The target was a DUF4160 domain-containing protein from Clostridia, possibly a single domain of it, with the sequence: MPTICEFLGYKVYMFYQDHSPPHIHVIGKGFRAALSIPEGKLLAGTLPRRVQGVAKMWVRQEATALMQNWLRAEAGEVLQQVKPPEGW

The starting design was a 66-residue minibinder: SKEEEFSAFIKRKLRQFVAQEGGSLTARAFLKTFDAAEAEAKRMGISVKVFDKRFNGVMDNWEENQ

Computed backbone of the complex, before any changes:
């Protein structure tokens, strides 16, 4: 399961051939959530509200890179790392 | 109203912390704003639902205006 980013003690994953809509998984500290791309909306699971806020901000800031990774995942291609939120 | 005062508080803190970060909404500026807003919400009796609506509104508006 490829990790594409890490911040605040959470890891961000994207699964190959996952269902639409485009999304990421944020997992850590006993929490697991799925967030939409590019909106950063909570689709499933839970996160502490502080973490959900930073993750939403980050998804919106990195939406282009995240969508490129979604396309790579659909195509079975190697995913690229995405830079973490600045100043965390 | 109480909710409008809360939004004004969030905006003031956001401007302060973004300025400390050189004008960028970094994770540090975001988290400092969130923590300040959470403390103020508790002081003012602002519900979690109102907090989330107002806080997200302020953050979304800032991003659209940069």
């Amino acid at each position: 399961m490829p990790t594409i980013c890490e911040f605040l003690g959470y890891k961000v994953y994207m699964f190959y051939q996952d269902h639409s809509p485009p999304h990421i998984h944020v997992i850590g500290k006993g929490f697991r959530a799925a967030l939409s791309i590019p909106e950063g909306k909570l689709l499933a699971g839970t996160l502490p509200r502080r973490v959900q806020g930073v993750a939403k901000m980050w998804v919106r800031q990195e939406a282009t890179a995240l969508m490129q990774n979604w396309l790579r995942a659909e195509a079975g291609e190697v995913l690229q790392q995405v830079k973490p939120p600045e100043g965390w | 109203s109480k909710e409008e005062e809360f939004s004004a508080f969030i905006k003031r803190k956001l401007r302060q912390f973004v300025a400390q970060e050189g004008g960028s909404l970094t994770a540090r500026a975001f988290l400092k704003t969130f923590d300040a807003a959470e403390a103020e919400a508790k002081r003012m009796g602002i519900s979690v639902k109102v907090f989330d609506k107002r806080f997200n509104g302020v953050m979304d508006n800032w991003e659209e205006n940069q």

The site comprised a basic helical face of the target, where Arg49, Arg50, Lys56 and Arg60 flanked a nonpolar patch of Gly53, Val54 and Met57, and a loop running from Pro85 to Trp88. Binder residues 26 to 28 met this loop, partly through backbone hydrogen bonds. Helix 2 of the binder covered the patch, and helices 2 and 3 both supplied acidic partners for the basic residues.

None of these binders was made or assayed, and all structures and binding effects are computed predictions. Each mutant was built on, and compared with, the best design so far, termed the template.

## Mutant 1: Phe51→Tyr

With Phe51→Tyr, predicted affinity fell far below that of the starting template. Phe51, in helix 3, had packed against the target's Arg49, whereas the mutant could not be placed reliably on the target. Tyrosine adds only a hydroxyl, which may have lacked room or a hydrogen-bonding partner.

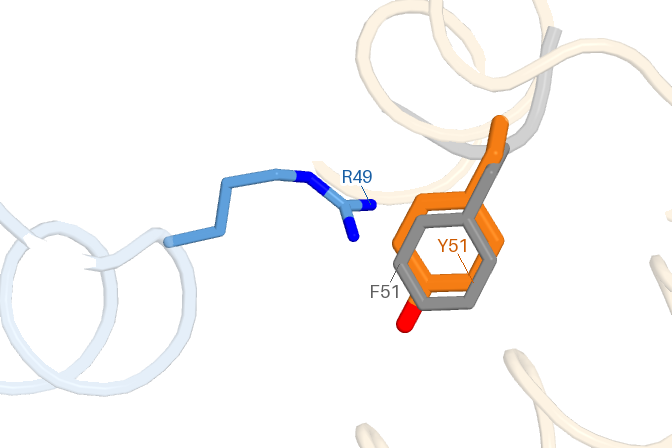
Phe51→Tyr beside the target's Arg49, with the old side chain in gray, the new one in orange and the target residue in blue. Here and below, any dashes link polar atoms that lie close in one sampled model; the text follows the consensus of the predictions, so the two can differ.

## Mutant 2: Asp52→Glu

For this binder, Asp52→Glu severely hindered predicted binding. The aspartate, in helix 3, had formed a salt bridge with the target's Arg49, and the mutant gave no dependable model of the complex. Because the charge was preserved, the extra methylene may have displaced the carboxylate.

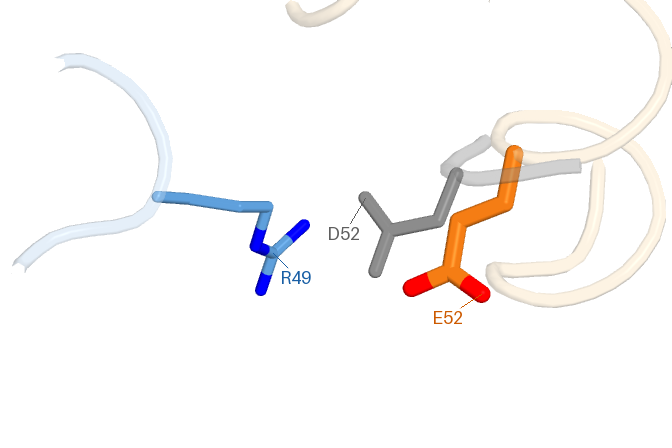
Asp52→Glu beside the target's Arg49.

## Mutant 3: Glu63→Met

Glu63→Met was predicted to make the design bind better. In helix 3, the glutamate had lain against the target's Arg60 and formed a salt bridge with it. Methionine gave up the bridge but kept the packing and also reached the target's Met57, suggesting that nonpolar contact could outweigh an ion pair here. This mutant became the template.

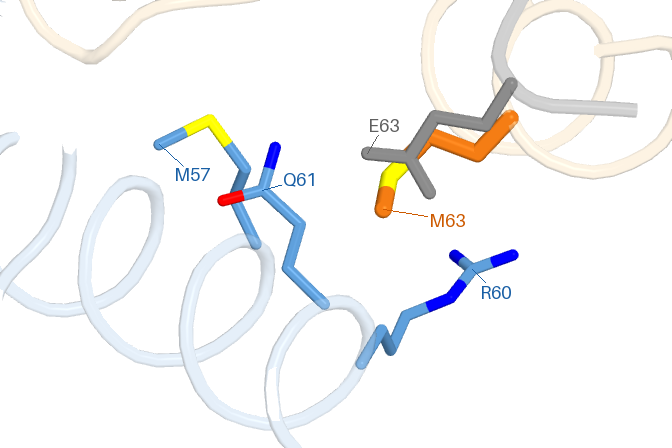
Glu63→Met with the target's Met57, Arg60 and Gln61.

## Mutant 4: Thr26→Asn

Thr26→Asn left the design a weaker predicted binder. Threonine, in the loop before helix 2, had touched the target's Glu86. Asparagine touched both Glu86 and Gly87, and the binder's Arg28 gained a hydrogen bond to the Gly87 backbone. These added contacts did not explain the decline.

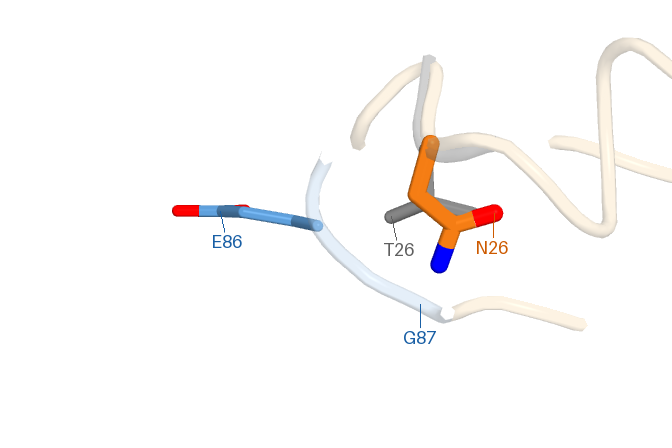
Thr26→Asn with the target's Glu86 and Gly87.

## Mutant 5: Phe34→Trp

Compared with the template, Phe34→Trp produced looser computed binding. Either ring at this helix 2 position rested on the target's Arg49 and Arg50, but with tryptophan, Arg49 lost its salt bridge to the binder's Glu38 and its packing with the binder's Phe51. The larger indole may have crowded its surroundings.

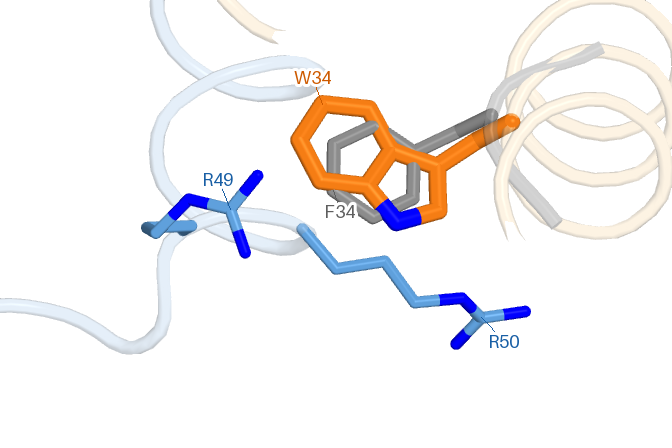
Phe34→Trp with the target's Arg49 and Arg50.

## Mutant 6: Phe30→Ile

With Phe30→Ile, predicted affinity was lowered relative to the template. From helix 2, phenylalanine had covered the target's Gly53, Val54 and Met57, whereas isoleucine reached only the last two. The lost contact need not have been the cause, since a bulky β-branched side chain may itself have fitted poorly.

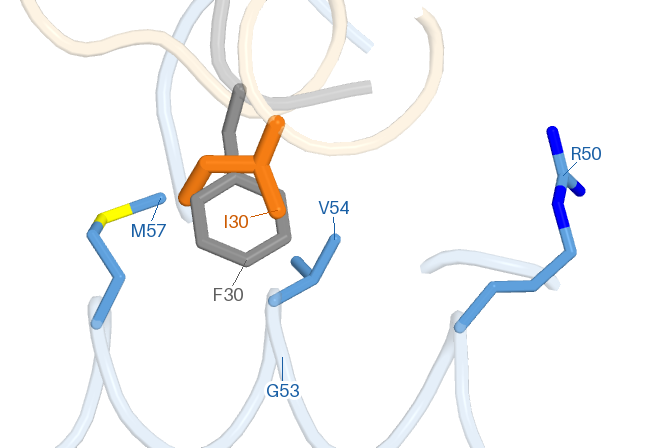
Phe30→Ile with the target's Arg50, Gly53, Val54 and Met57.

## Mutant 7: Arg28→Ser

Arg28→Ser greatly impaired modelled binding. The arginine, near the start of helix 2, had lain against the target's Gly87, and no bound arrangement could be assigned with confidence to the mutant. Serine was perhaps too short to support the target loop in the same way.

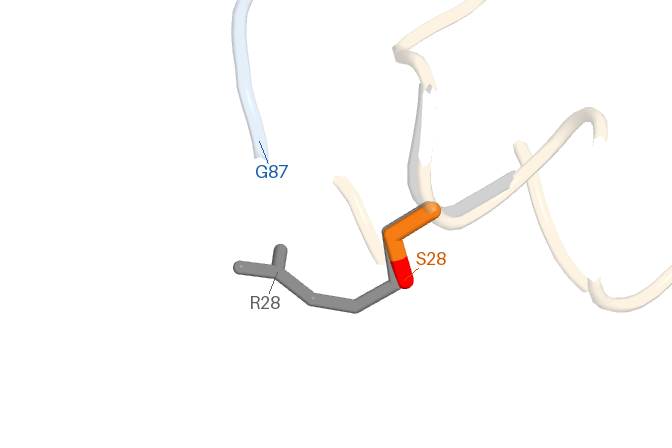
Arg28→Ser beside the target's Gly87.

## Mutant 8: Arg28→Glu

Arg28→Glu was predicted to make the design bind far worse. Where arginine had contacted the target's Gly87, glutamate gave no trustworthy complex. A negative charge may have been unwelcome near the target's Glu86, and together with the serine result this suggested a need for arginine's length, charge or both.

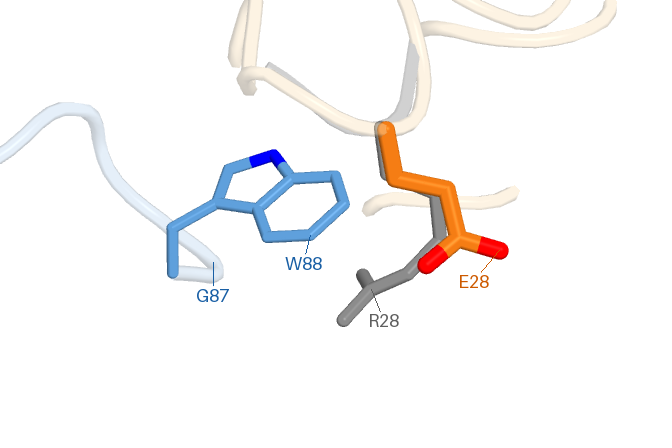
Arg28→Glu with the target's Gly87 and Trp88.

## Mutant 9: Leu31→Tyr

Leu31→Tyr left a much weaker binder in the calculations. Leucine, in helix 2, had nestled against the target's Arg50 and Val54, but the placement of the mutant was uncertain. A long, rigid ring with a polar tip probably did not suit the space that leucine filled.

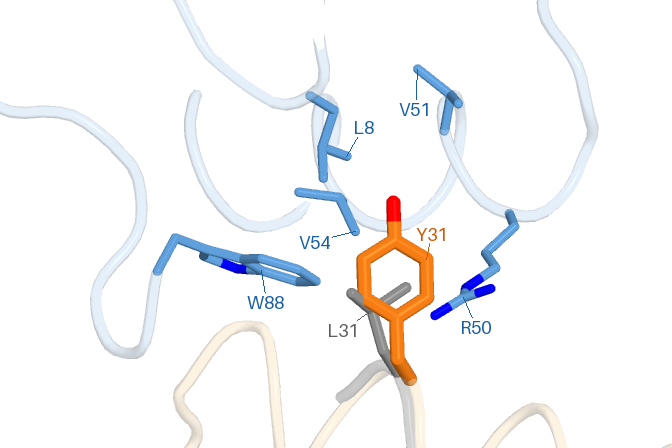
Leu31→Tyr with the target's Leu8, Arg50, Val51, Val54 and Trp88.

## Mutant 10: Glu64→Asp

Against the template, Glu64→Asp produced tighter predicted binding. The glutamate, in helix 3, had only grazed the target's Arg60, whereas aspartate formed a salt bridge with it. The shorter side chain may have held the same charge in a more useful place. The change was carried forward alongside Met63.

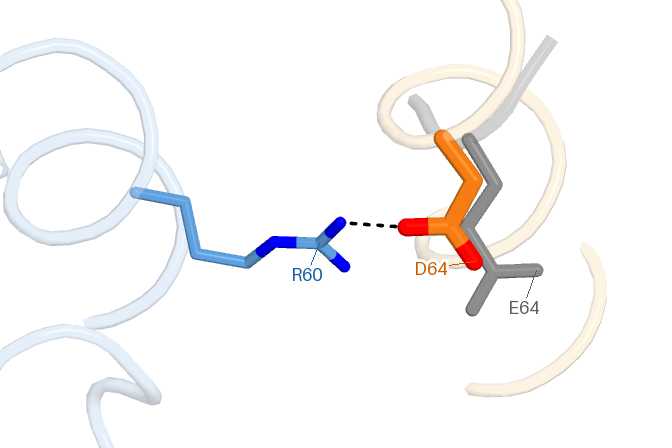
Glu64→Asp beside the target's Arg60.

## Mutant 11: Val48→Trp

With Val48→Trp, computed affinity dropped far below that of the template. Valine, in helix 3, had scarcely reached the target's Arg49. Tryptophan packed against it, while the salt bridge from the binder's Glu38 to that arginine disappeared. The added bulk may have disturbed the wider arrangement around Arg49.

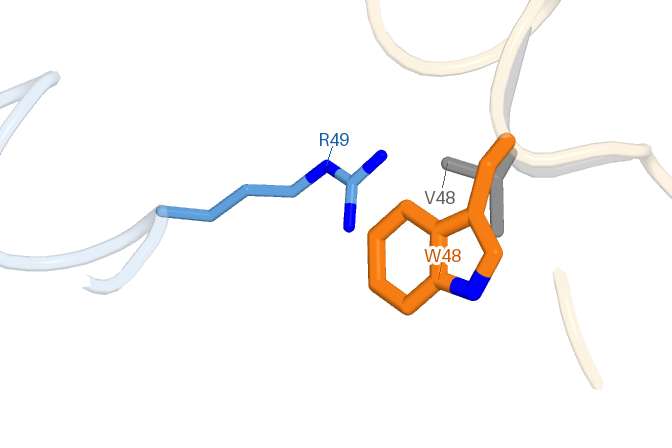
Val48→Trp beside the target's Arg49.

## Mutant 12: Phe34→Leu

For this binder, Phe34→Leu strongly hindered predicted binding. The phenyl ring had lain across the target's Arg49 and Arg50, and with leucine no reliable binding mode emerged. Flat aromatic faces pack well against arginine, so this and the tryptophan result pointed to a preference for a ring of moderate size.

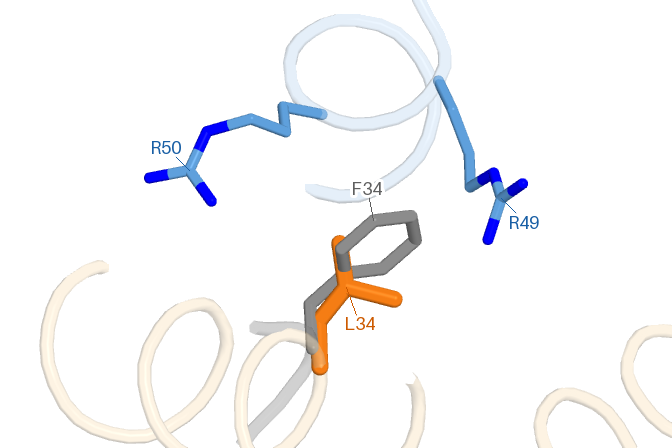
Phe34→Leu with the target's Arg49 and Arg50.

## Mutant 13: Met63→His

Met63→His was predicted to make little difference to binding. Histidine stayed against the target's Arg60 but no longer reached its Met57, and the binder's Asp64 lost its salt bridge to Arg60. The contacts did not explain this tolerance, which cautioned against attributing the earlier gains wholly to those interactions. The template kept Met63.

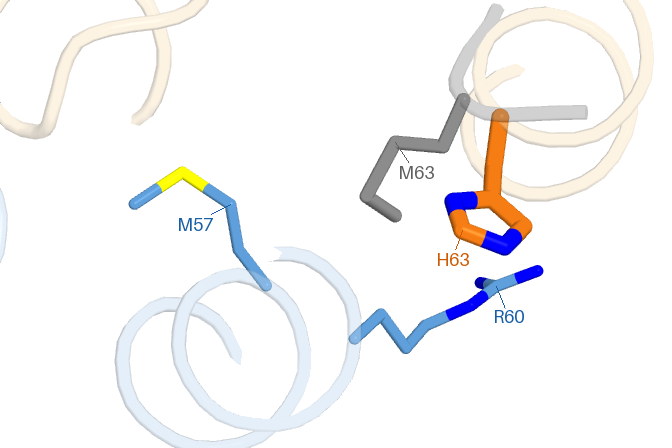
Met63→His with the target's Met57 and Arg60.

## Mutant 14: Asp35→Gly

Asp35→Gly left a predicted binder about as good as the template. The aspartate, in helix 2, had formed a salt bridge with the target's Arg50, whereas glycine made no persistent contact. The bridge between the binder's Glu38 and the target's Arg49 was also lost. Both pairs appeared dispensable, perhaps because water competes well for exposed charges. The template kept Asp35.

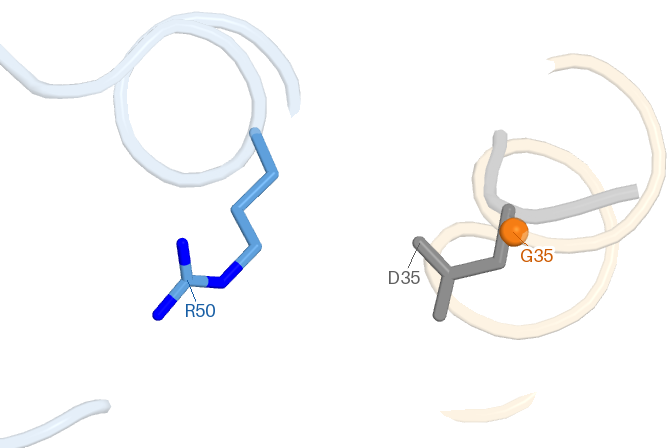
Asp35→Gly beside the target's Arg50.

## Mutant 15: Asp60→Pro

Compared with the template, Asp60→Pro produced far looser modelled binding. The binder's aspartate had paired with both Lys56 and Arg60 of the target, and the mutant could not be positioned with confidence. Proline removed that charge and, lacking an amide hydrogen, probably also distorted helix 3. The two effects could not be separated.

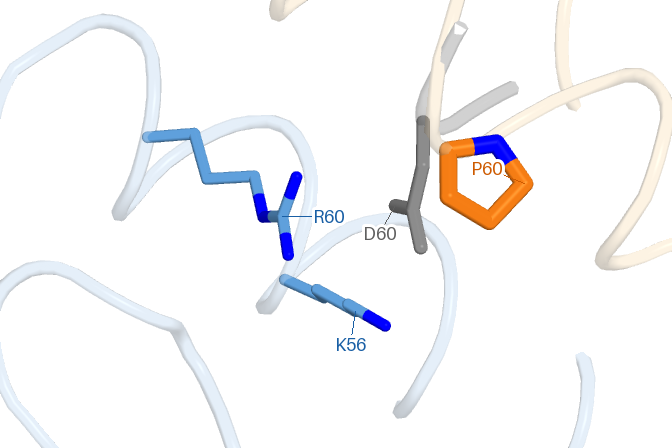
Asp60→Pro with the target's Lys56 and Arg60.

## Mutant 16: Phe30→Asn

With Phe30→Asn, predicted affinity rose above that of the template. Asparagine retained contact with the target's Val54 and Met57 but not Gly53. Elsewhere, the binder's Arg28 gained a hydrogen bond to the backbone of the target's Gly87, and the binder's Glu38 lost its bridge to the target's Arg49. Isoleucine had touched the same residues with the opposite outcome, so direct contacts did not explain the gain. A small polar side chain without β-branching may have let helix 2 settle more favorably. This mutant became the template.

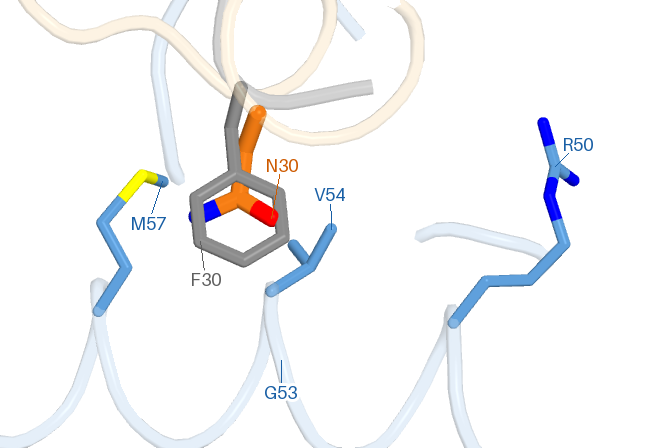
Phe30→Asn with the target's Arg50, Gly53, Val54 and Met57.

## Mutant 17: Leu31→Tyr with Asn30

On the new template, Leu31→Tyr severely hindered predicted binding. This time the complex could be modelled, and tyrosine reached the target's Leu8 and Trp88 as well as leucine's partners, Arg50 and Val54. The broader contact may have reflected crowding, or come at the cost of burying a hydroxyl.

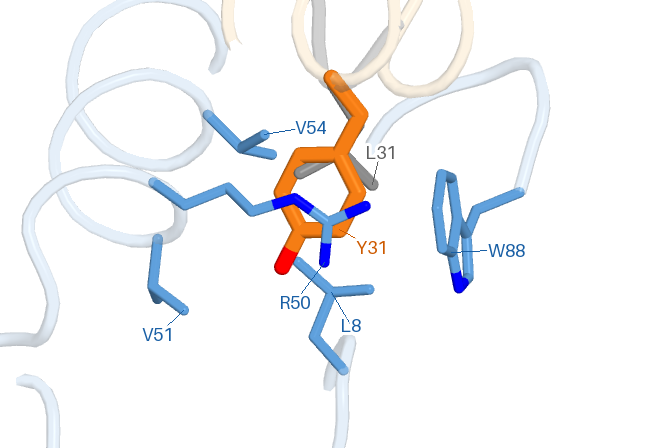
Leu31→Tyr amid the target's Leu8, Arg50, Val51, Val54 and Trp88.

## Mutant 18: Phe34→Trp with Asn30

Phe34→Trp was predicted to make this template bind worse. Like phenylalanine, tryptophan lay on the target's Arg49 and Arg50. The binder's Leu31 gained contact with the target's Trp88, but the main-chain hydrogen bond between the binder's Arg28 and the target's Gly87 was lost. In both backgrounds, the larger ring seemed to be accommodated at the expense of other contacts.

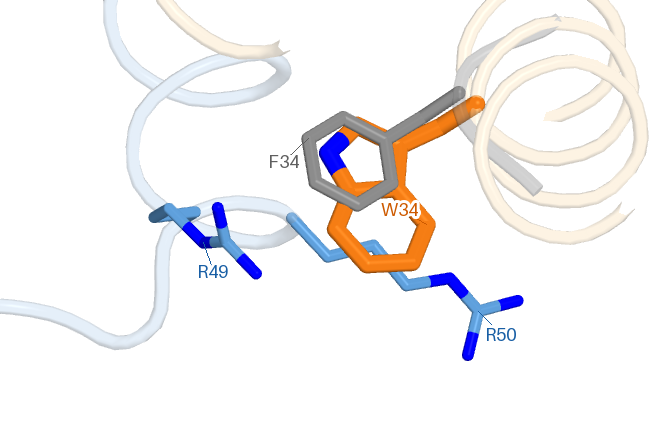
Phe34→Trp against the target's Arg49 and Arg50.

## The final design and the target's preferences

The best design was mutant 16, which carried Phe30→Asn + Glu63→Met + Glu64→Asp. Its interface was modelled with confidence, and it was predicted to bind far better than the starting design.

Its sequence was: SKEEEFSAFIKRKLRQFVAQEGGSLTARANLKTFDAAEAEAKRMGISVKVFDKRFNGVMDNWMDNQ

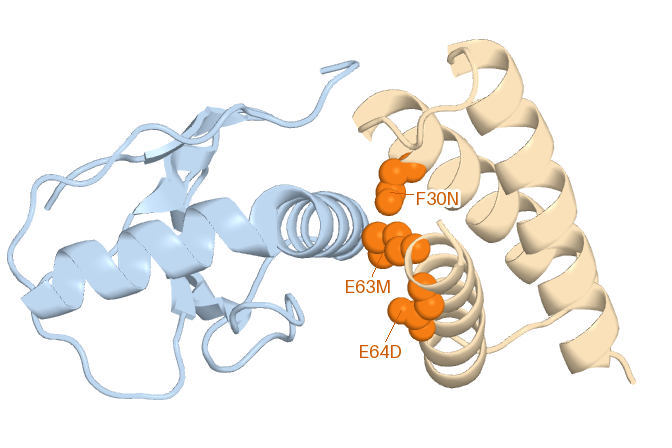
The final complex, with the target in pale blue, the binder in pale orange and the side chains that differ from the start as orange spheres.

The predictions favored a binder that met the target's Gln61, Glu86 and Gly87 through backbone hydrogen bonds from residues 25, 27 and 28, with arginine rather than serine or glutamate at 28. Over the target's nonpolar patch, they preferred a compact asparagine to phenylalanine or isoleucine at 30, and leucine to tyrosine at 31. The target's Arg49 and Arg50 were best served by phenylalanine at 34 and a short acid, aspartate, at 52. Its Lys56 and Arg60 were best met by aspartates at 60 and 64, with methionine or histidine packing at 63.

The predictions disfavored larger side chains at binder positions 31, 34, 48, 51 and 52, loss of the ring at 34, asparagine at 26 and proline at 60, whereas the salt bridges from 35 and 38 appeared expendable. Overall, they rewarded side chains of suitable length and shape more consistently than additional contacts.